A glutamate on one of the target's helices is the most distinctive residue of this site: in the starting design, a run of consecutive CDR2 residues gathers around it with hydrogen bonds and packing. The target is a PD-(D/E)XK endonuclease-like domain-containing protein, and the binder is a nanobody. All structures and binding effects described here are computed, and none has been measured.

Target sequence: MYIPPIVNKYTYVGYNRIEGGPQGRLYSTPSGNLPSVTTILSATSDNEGLKKWREAIGEEKANAITLEATTVGTFMHENLERRLVGDPDHHGGMPIRVLARSMADCIQENAWPKINEVWGQEVPLFYEGLWAGTTDLVGIHDGIPSIMDYKNSRKPKTWEYIENYRLQLAAYAIAHNAMFGTEIDRGVIFICVRKDPQNLQYQEFVIEGTDFEEAKQMWIERVEQFYAQRGDM

Starting nanobody: QWQLVESGGGLVQAGGSLRLSCTASGFTFSSVIAGWYRQTAGNEREWVAFILKSGGAIYADSVKGRFTISRDNAKNTVYLQMNSLKPEDTAVYYCATIDSSSSSFKRYWGQGTPVTVSS

Folding the sequences together gives this model.
């Protein structure tokens, strides 16, 4: 299967992540501790539907479903990260690891042929004073500089259900542009749909043009909301 | 023509106070994030504080509890009240705005106002 070439166009320096606490996940940057993009999104989203779902099925079952999604997602990301640098995972073993390798195959077969070059993976980014985060990939997708992220889902996603993903990509692009003087105005979401583990499906969402401009505007509204809720801190 | 003009810098003894002002012209001030940076010779600019359109204030750890940022949208002005000043606060202070109403997030800078804190 095709593996996009790594081009070391920029130097990416990691920042320490600080877990937990009343403020959620933080990143230790030169300008101070910053909230993660996902923390800002979680704090500014309407979680009422999620609460009702957890109540309906019970906390134990909800936690098990969440743990499965997180675990298989982590393994899929690790598989893709290792493949990109020529060190693929060899583990046969447990069914969840077998599924994760199949999900990585799905992404590699369907998404990677459009990736012309990778500037970095697991790229730490921040916008000074406001937010930090880590994006899965930065590089050239379909000939255009793009922020790219892998997702997995039990069910197919719709445009409405990927709003937070769109805002996340916008946040990373704004940060990368500020840090490195780039003009990234495009994001791509690669989704492996695992509704049927023996027949994995692929969804791709390209966010560009007016859709990406809208995502940036919506992102800053979330940032404003987040800090207004915390203005005394 | 968009302009930011800082004022209020000067020489002050350690433990003293200064109030910096930055007046904007040529754009809608209520639609921007405003803030302050500072720079010492031979170093990169260091972020100090932001004030959001909503009035939420955010501070670098080195100035929390000593500095207060505020805005007066009617006067197109952002202020930095600097108390309990230390020699380490000596720098050129730059006003900045971020145009978050345009998706470019372009930053606009003032000319800087020097602050010297003597021991």
């Amino acid at each position: 299967m095709y593996i996009p070439p790594i081009v070391n166009k920029y130097t990416y320096v990691g920042y320490n992540r600080i877990e937990g606490g009343p403020q959620g996940r933080l990143y230790s940057t030169p300008s101070g501790n910053l909230p993660s993009v996902t923390t800002i999104l979680s704090a500014t989203s309407d979680n009422e539907g999620l609460k009702k779902w957890r109540e309906a099925i019970g906390e134990e079952k909800a936690n098990a479903i969440t743990l499965e999604a997180t675990t298989v997602g982590t393994f899929m990301h690790e598989n893709l990260e290792r493949r990109l640098v020529g060190d693929p995972d060899h583990h046969g073993g447990m069914p969840i690891r077998v599924l994760a390798r199949s999900m990585a195959d799905c992404i590699q077969e369907n998404a990677w042929p459009k990736i012309n070059e990778v500037w970095g993976q697991e790229v730490p980014l921040f916008y000074e004073g406001l937010w930090a985060g880590t994006t899965d990939l930065v590089g050239i997708h379909d000939g255009i500089p793009s922020i790219m992220d892998y997702k997995n889902s039990r069910k197919p996603k719709t445009w409405e259900y990927i709003e937070n993903y769109r805002l996340q990509l916008a946040a990373y692009a704004i940060a990368h542009n500020a840090m490195f003087g780039t003009e990234i105005d495009r994001g791509v979401i690669f989704i492996c749909v695992r509704k049927d583990p023996q027949n994995l499906q692929y969804q791709e969402f390209v966010i560009e043009g007016t859709d990406f401009e809208e995502a940036k505007q919506m992102w800053i509204e979330r940032v404003e909301q987040f800090y207004a809720q915390r203005g005394d801190m | 023509q968009w302009q930011l003009v800082e004022s209020g810098g000067g020489l002050v003894q350690a433990g003293g106070s200064l109030r910096l002002s930055c007046t904007a012209s040529g754009f809608t001030f209520s639609s921007v994030i405003a803030g302050w940076y500072r720079q010492t010779a031979g170093n990169e600019r260091e972020w100090v504080a932001f004030i959001l359109k909503s009035g939420g204030a955010i501070y670098a750890d080195s100035v929390k509890g000593r500095f207060t940022i505020s805005r007066d949208n009617a006067k197109n002005t952002v202020y930095l009240q600097m108390n309990s000043l230390k020699p380490e606060d000596t720098a050129v202070y730059y006003c900045a705005t971020i145009d978050s109403s345009s998706s470019s997030f372009k930053r606009y800078w003032g000319q800087g106002t020097p602050v010297t804190v003597s021991s």

Numbering runs sequentially along each chain and follows no antibody scheme. CDR2 meets that glutamate, target Glu224, and nearby Tyr227. CDR3 lies against target Tyr127, Ile174, Lys216 and Ile220, while binder Trp47 and Phe50 cover the target loop from Glu128 to Leu130. Each mutant is compared with the template, meaning the best design so far.

## Mutant 1: Phe105Arg

With Phe105Arg in CDR3, the nanobody is predicted to bind more weakly. The phenylalanine rests on target Ile174 and Ile220, whereas the mutant cannot be placed reliably. A charged group is probably a poor partner for these hydrophobic side chains.

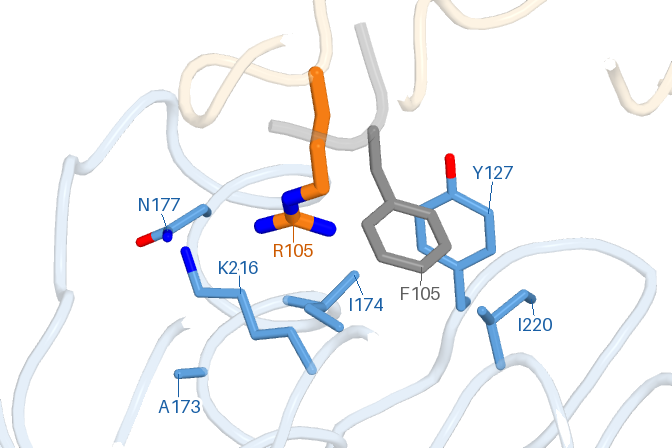
Phe105Arg overlaid on the template's pose, with the old side chain gray, the new one orange and target residues, including Ile174 and Ile220, blue. Here and below, any dashes link polar atoms that lie close in one sampled model; the discussion ignores those that don't recur across predictions.

## Mutant 2: Ser103Trp

Ser103Trp, also in CDR3, weakens the modelled interaction. The serine lies against target Lys216 and hydrogen-bonds to it through its own backbone. No dependable arrangement emerges with tryptophan, perhaps because the indole is too large for that close approach.

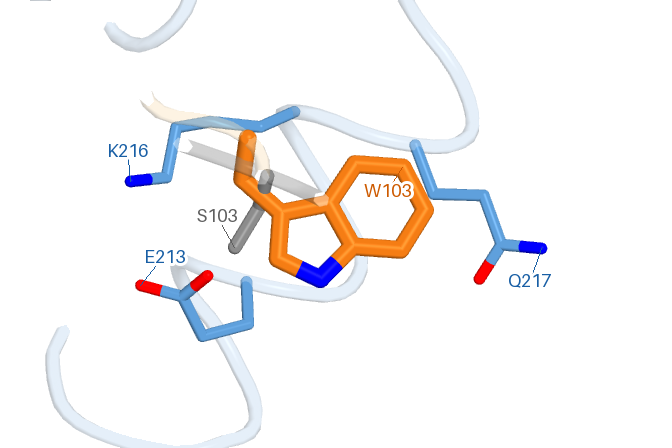
Ser103Trp beside target Glu213, Lys216 and Gln217.

## Mutant 3: Phe50Pro

The CDR2 change Phe50Pro is predicted to be harmless but no improvement, so the template stays. Proline keeps the phenylalanine's contacts with target Gly129 and Leu130. Elsewhere, binder Trp47 reaches target Leu34, binder Asp61 gains a main-chain hydrogen bond with target Ser31, and binder Phe105 replaces Ser103 in packing against target Lys216. These adjustments may offset the smaller ring.

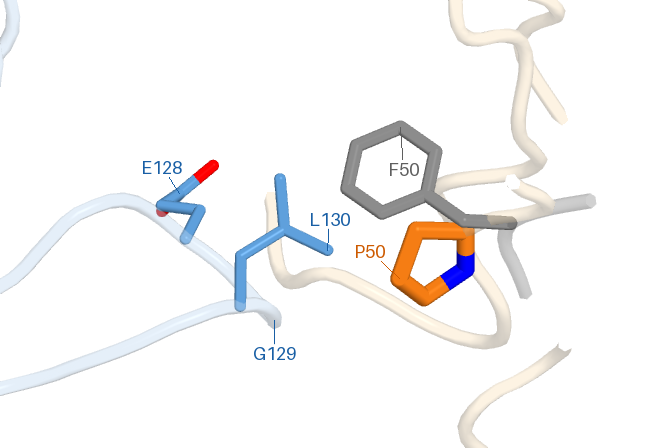
Phe50Pro with target Glu128, Gly129 and Leu130.

## Mutant 4: Lys53Gly

Lys53Gly in CDR2 is far inferior by the score. The lysine leans on target Glu224 and offers it a backbone hydrogen bond; the glycine mutant has no trustworthy placement. Glycine could in principle make the same bond, so lost packing or a floppier loop is the likelier cause.

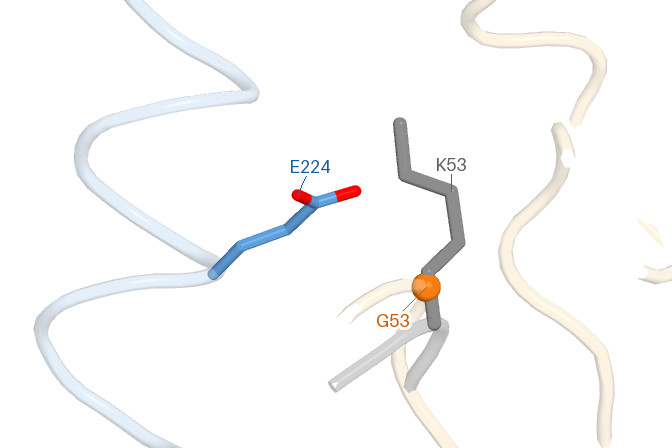
Lys53Gly next to target Glu224.

## Mutant 5: Ile33Leu

In CDR1, Ile33Leu is predicted to be harmful. The isoleucine only grazes target Leu130, Ile220 and Glu224, yet with leucine the complex becomes uncertain. Such light contacts do not explain the loss.

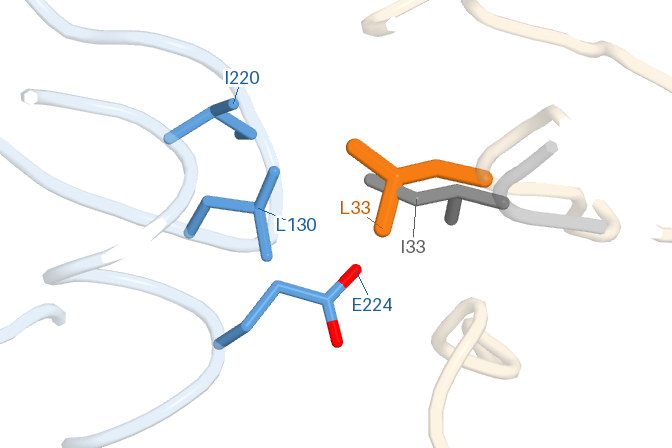
Ile33Leu among target Leu130, Ile220 and Glu224.

## Mutant 6: Phe50Arg

The modelled interaction gets weaker with Phe50Arg. Where phenylalanine covers target Gly129 and Leu130, arginine finds no convincing fit. Since proline is tolerated, this spot seems to need nonpolar character more than an aromatic ring.

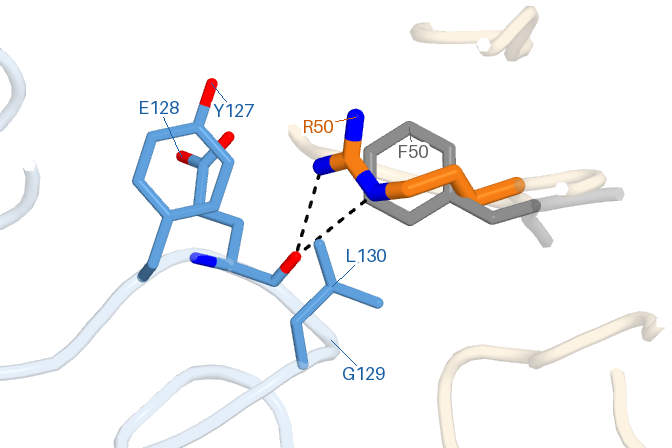
Phe50Arg with the target segment from Tyr127 to Leu130.

## Mutant 7: Ile33Val

The Ile33Val mutant is predicted to bind more weakly. Valine is just a carbon smaller than the isoleucine that brushes target Leu130, Ile220 and Glu224, but the binding geometry is no longer well defined. Taken with leucine, this suggests that isoleucine's exact shape matters.

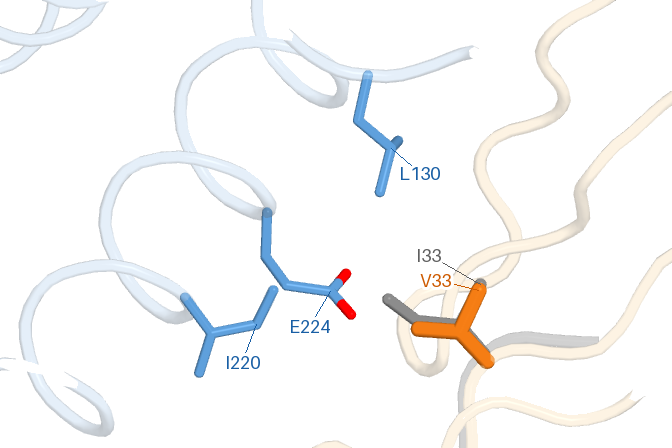
Ile33Val near target Leu130, Ile220 and Glu224.

## Mutant 8: Ile58Phe

Ile58Phe in CDR2 is inferior by the score. The isoleucine sits against target Tyr227, and although a phenyl ring might seem a natural partner for tyrosine, the mutant does not settle into a credible complex. There may be too little room.

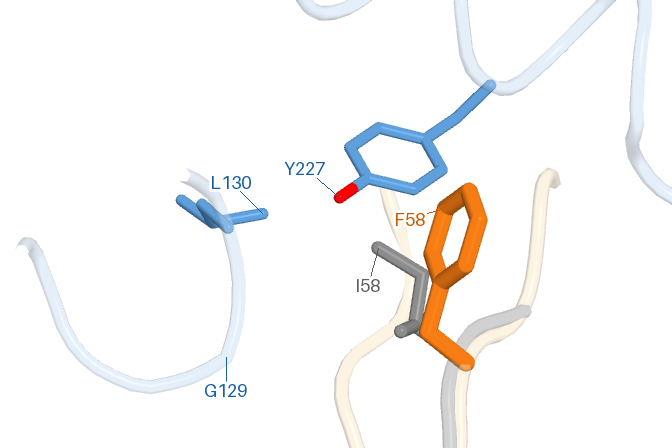
Ile58Phe overlaid on the template's pose, with target Gly129, Leu130 and Tyr227.

## Mutant 9: Ile58Thr

With Ile58Thr, the nanobody is predicted to bind more tightly, and this mutant becomes the template. Threonine keeps the contact with target Tyr227 and adds a hydrogen bond to the backbone of target Gly129. Binder Leu52 also gains packing with target Val223, while binder Ser103 loses its packing with target Lys216. A small branched side chain with a hydroxyl plausibly suits a position between an aromatic ring and an available peptide group.

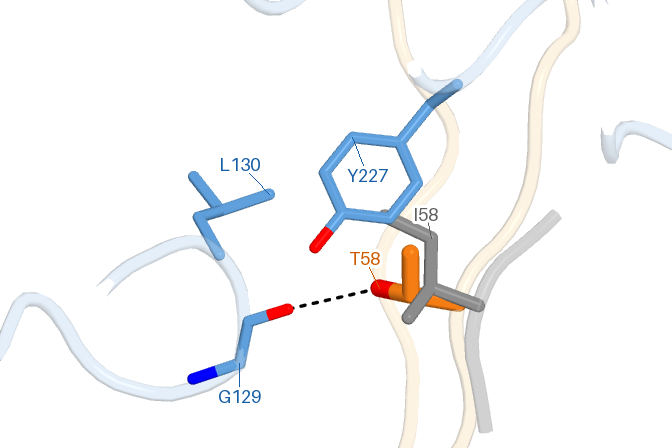
Ile58Thr with target Gly129, Leu130 and Tyr227.

## Mutant 10: Ala57Thr

Next door in CDR2, Ala57Thr strengthens the modelled interaction and joins Thr58 in the template. Alanine hardly reaches target Gly231 and Asp232, whereas threonine hydrogen-bonds to Asp232 and pairs its backbone with that of target Met233. Binder Ser54 also gains a hydrogen bond to the backbone of target Glu224. The benefit probably comes from these added polar links.

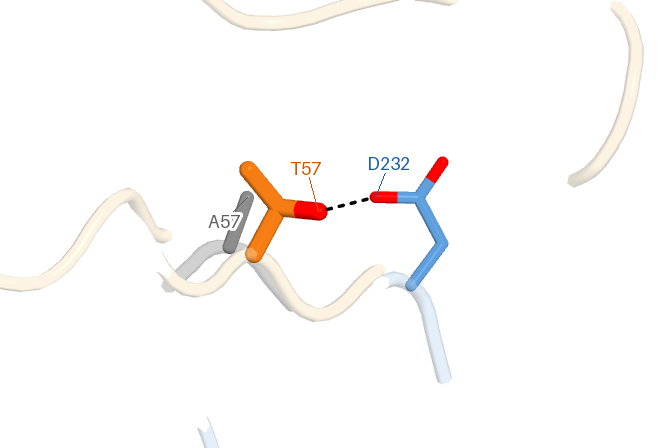
Ala57Thr beside target Asp232.

## Mutant 11: Ile33Val

On the template carrying both threonines, Ile33Val is again predicted to be harmful. This time the valine can be placed: it still skims target Glu224 but loses isoleucine's faint contacts with target Leu130 and Ile220. The missing carbon may help fill the space between them, though contacts this slight are thin evidence.

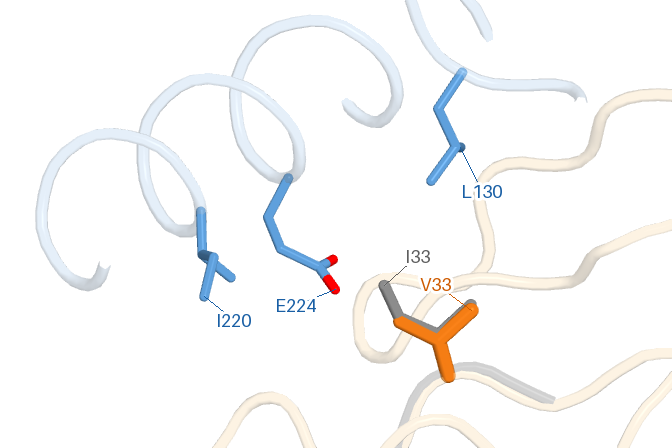
Ile33Val in the updated template, with target Leu130, Ile220 and Glu224.

## Mutant 12: Leu52Arg

The CDR2 mutant Leu52Arg is predicted to bind far more weakly. Leucine nestles among target Leu130, Val223, Glu224 and Tyr227. With arginine the nanobody adopts a different pose, in which the new side chain lies along target Glu214, Gln217, Met218 and Glu221 and forms salt bridges with both glutamates. The largely nonpolar original niche presumably cannot take the charge, and salt bridges elsewhere do not appear to compensate.

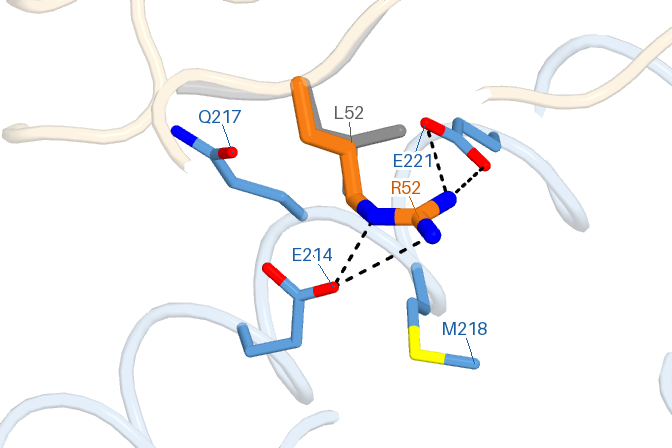
Leu52Arg with the template overlaid on the new pose, beside target Glu214, Gln217, Met218 and Glu221.

## Mutant 13: Lys53Leu

Lys53Leu makes the modelled interaction weaker. Leucine preserves both the backbone hydrogen bond and the packing with target Glu224, but binder Tyr59 loses its contact with target Asp232. The local contacts do not account for the result; lysine's positive charge near the glutamate may matter, which would fit the glycine mutant too.

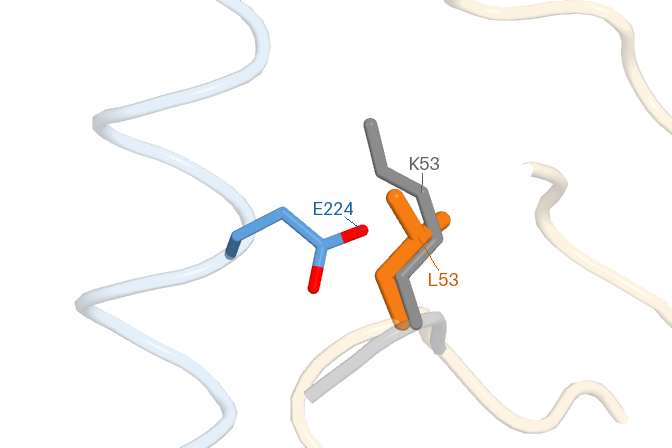
Lys53Leu next to target Glu224.

## Mutant 14: Ser100Ile

Ser100Ile in CDR3 leaves predicted binding essentially unchanged and is not carried forward. Like serine, isoleucine rests against target Ile220, and its backbone adds a hydrogen bond to target Gln217. That extra bond brings no evident net gain.

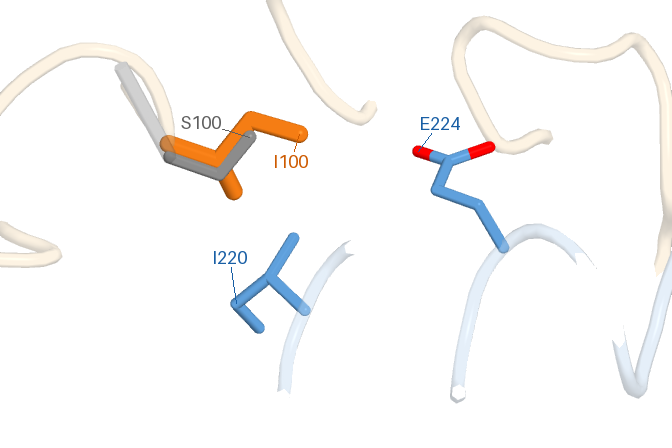
Ser100Ile with target Ile220 and Glu224.

## Mutant 15: Ser100Val

Ser100Val is predicted to be helpful and enters the template. Valine keeps serine's contact with target Ile220 and gains the backbone hydrogen bond to target Gln217. Isoleucine does the same, so the contacts alone cannot separate them. The smaller valine may simply fit more comfortably against the helix.

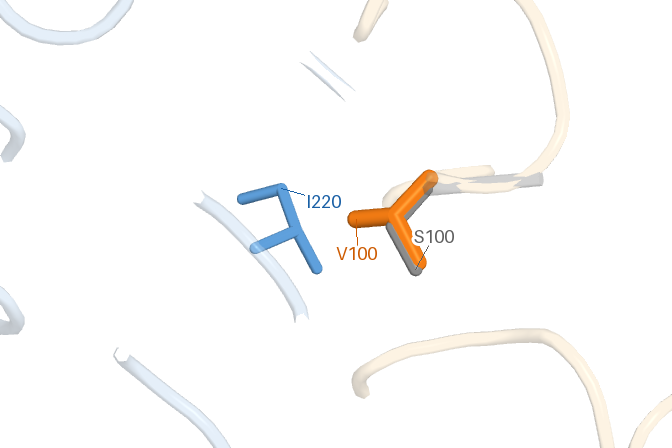
Ser100Val beside target Ile220.

## Mutant 16: Thr58Tyr

Thr58Tyr is far inferior by the score, and threonine stays. In the current template, Thr58 makes only glancing contact with target Gly129, Leu130, Tyr227 and Met233, and the tyrosine mutant yields no reliable complex. As with phenylalanine, an aromatic ring probably crowds this position.

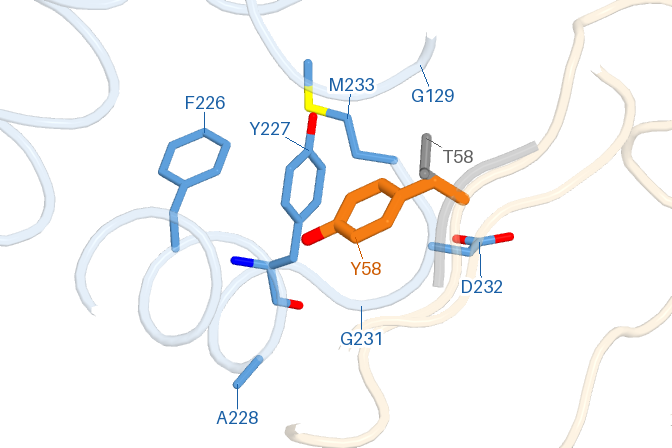
Thr58Tyr overlaid on the template's pose, with target residues including Gly129, Tyr227 and Met233.

## The resulting design

The best design of the series carries Ala57Thr, Ile58Thr and Ser100Val. It is far superior to the start by the score, and its interface is predicted with moderate confidence.

Final nanobody: QWQLVESGGGLVQAGGSLRLSCTASGFTFSSVIAGWYRQTAGNEREWVAFILKSGGTTYADSVKGRFTISRDNAKNTVYLQMNSLKPEDTAVYYCATIDVSSSSFKRYWGQGTPVTVSS

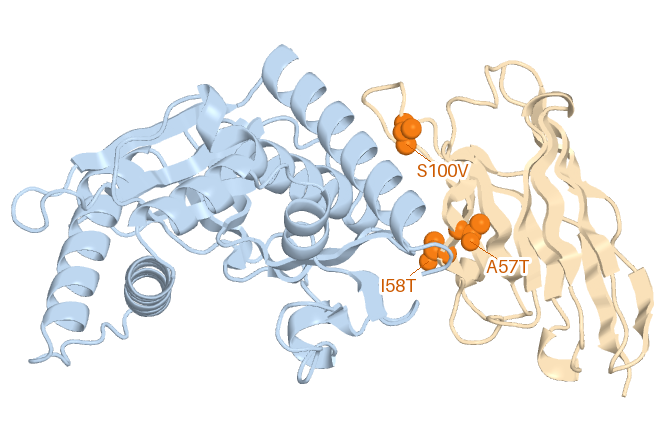
The whole final complex, with the target pale blue, the binder pale orange and the side chains that differ from the start as orange spheres.

## What this target wants from a binder

The predictions favor a CDR2 fitted closely around target Glu224 and Tyr227. That means leucine at binder position 52 for the nonpolar niche, lysine at 53, and Ser54 hydrogen-bonding to the glutamate. Threonine is favored at both 57 and 58, although of the hydrogen bonds they first make, only the backbone link from Thr57 to target Met233 remains evident in the final model.

In CDR3, the models favor phenylalanine at 105 over target Ile174 and Ile220, a compact valine at 100, and a small residue at 103, whose backbone bonds to target Lys216. Elsewhere they prefer isoleucine at binder position 33 and a nonpolar residue at 50. Binder Tyr37, Trp47 and Ile98 complete the interface against target Tyr127 to Gly129, but no mutant tests them.

The predictions argue against arginine at the nonpolar positions 50, 52 and 105, and against bulky aromatics at 58 and 103. They also disfavor trading Lys53 for glycine or leucine, and even conservative changes to Ile33.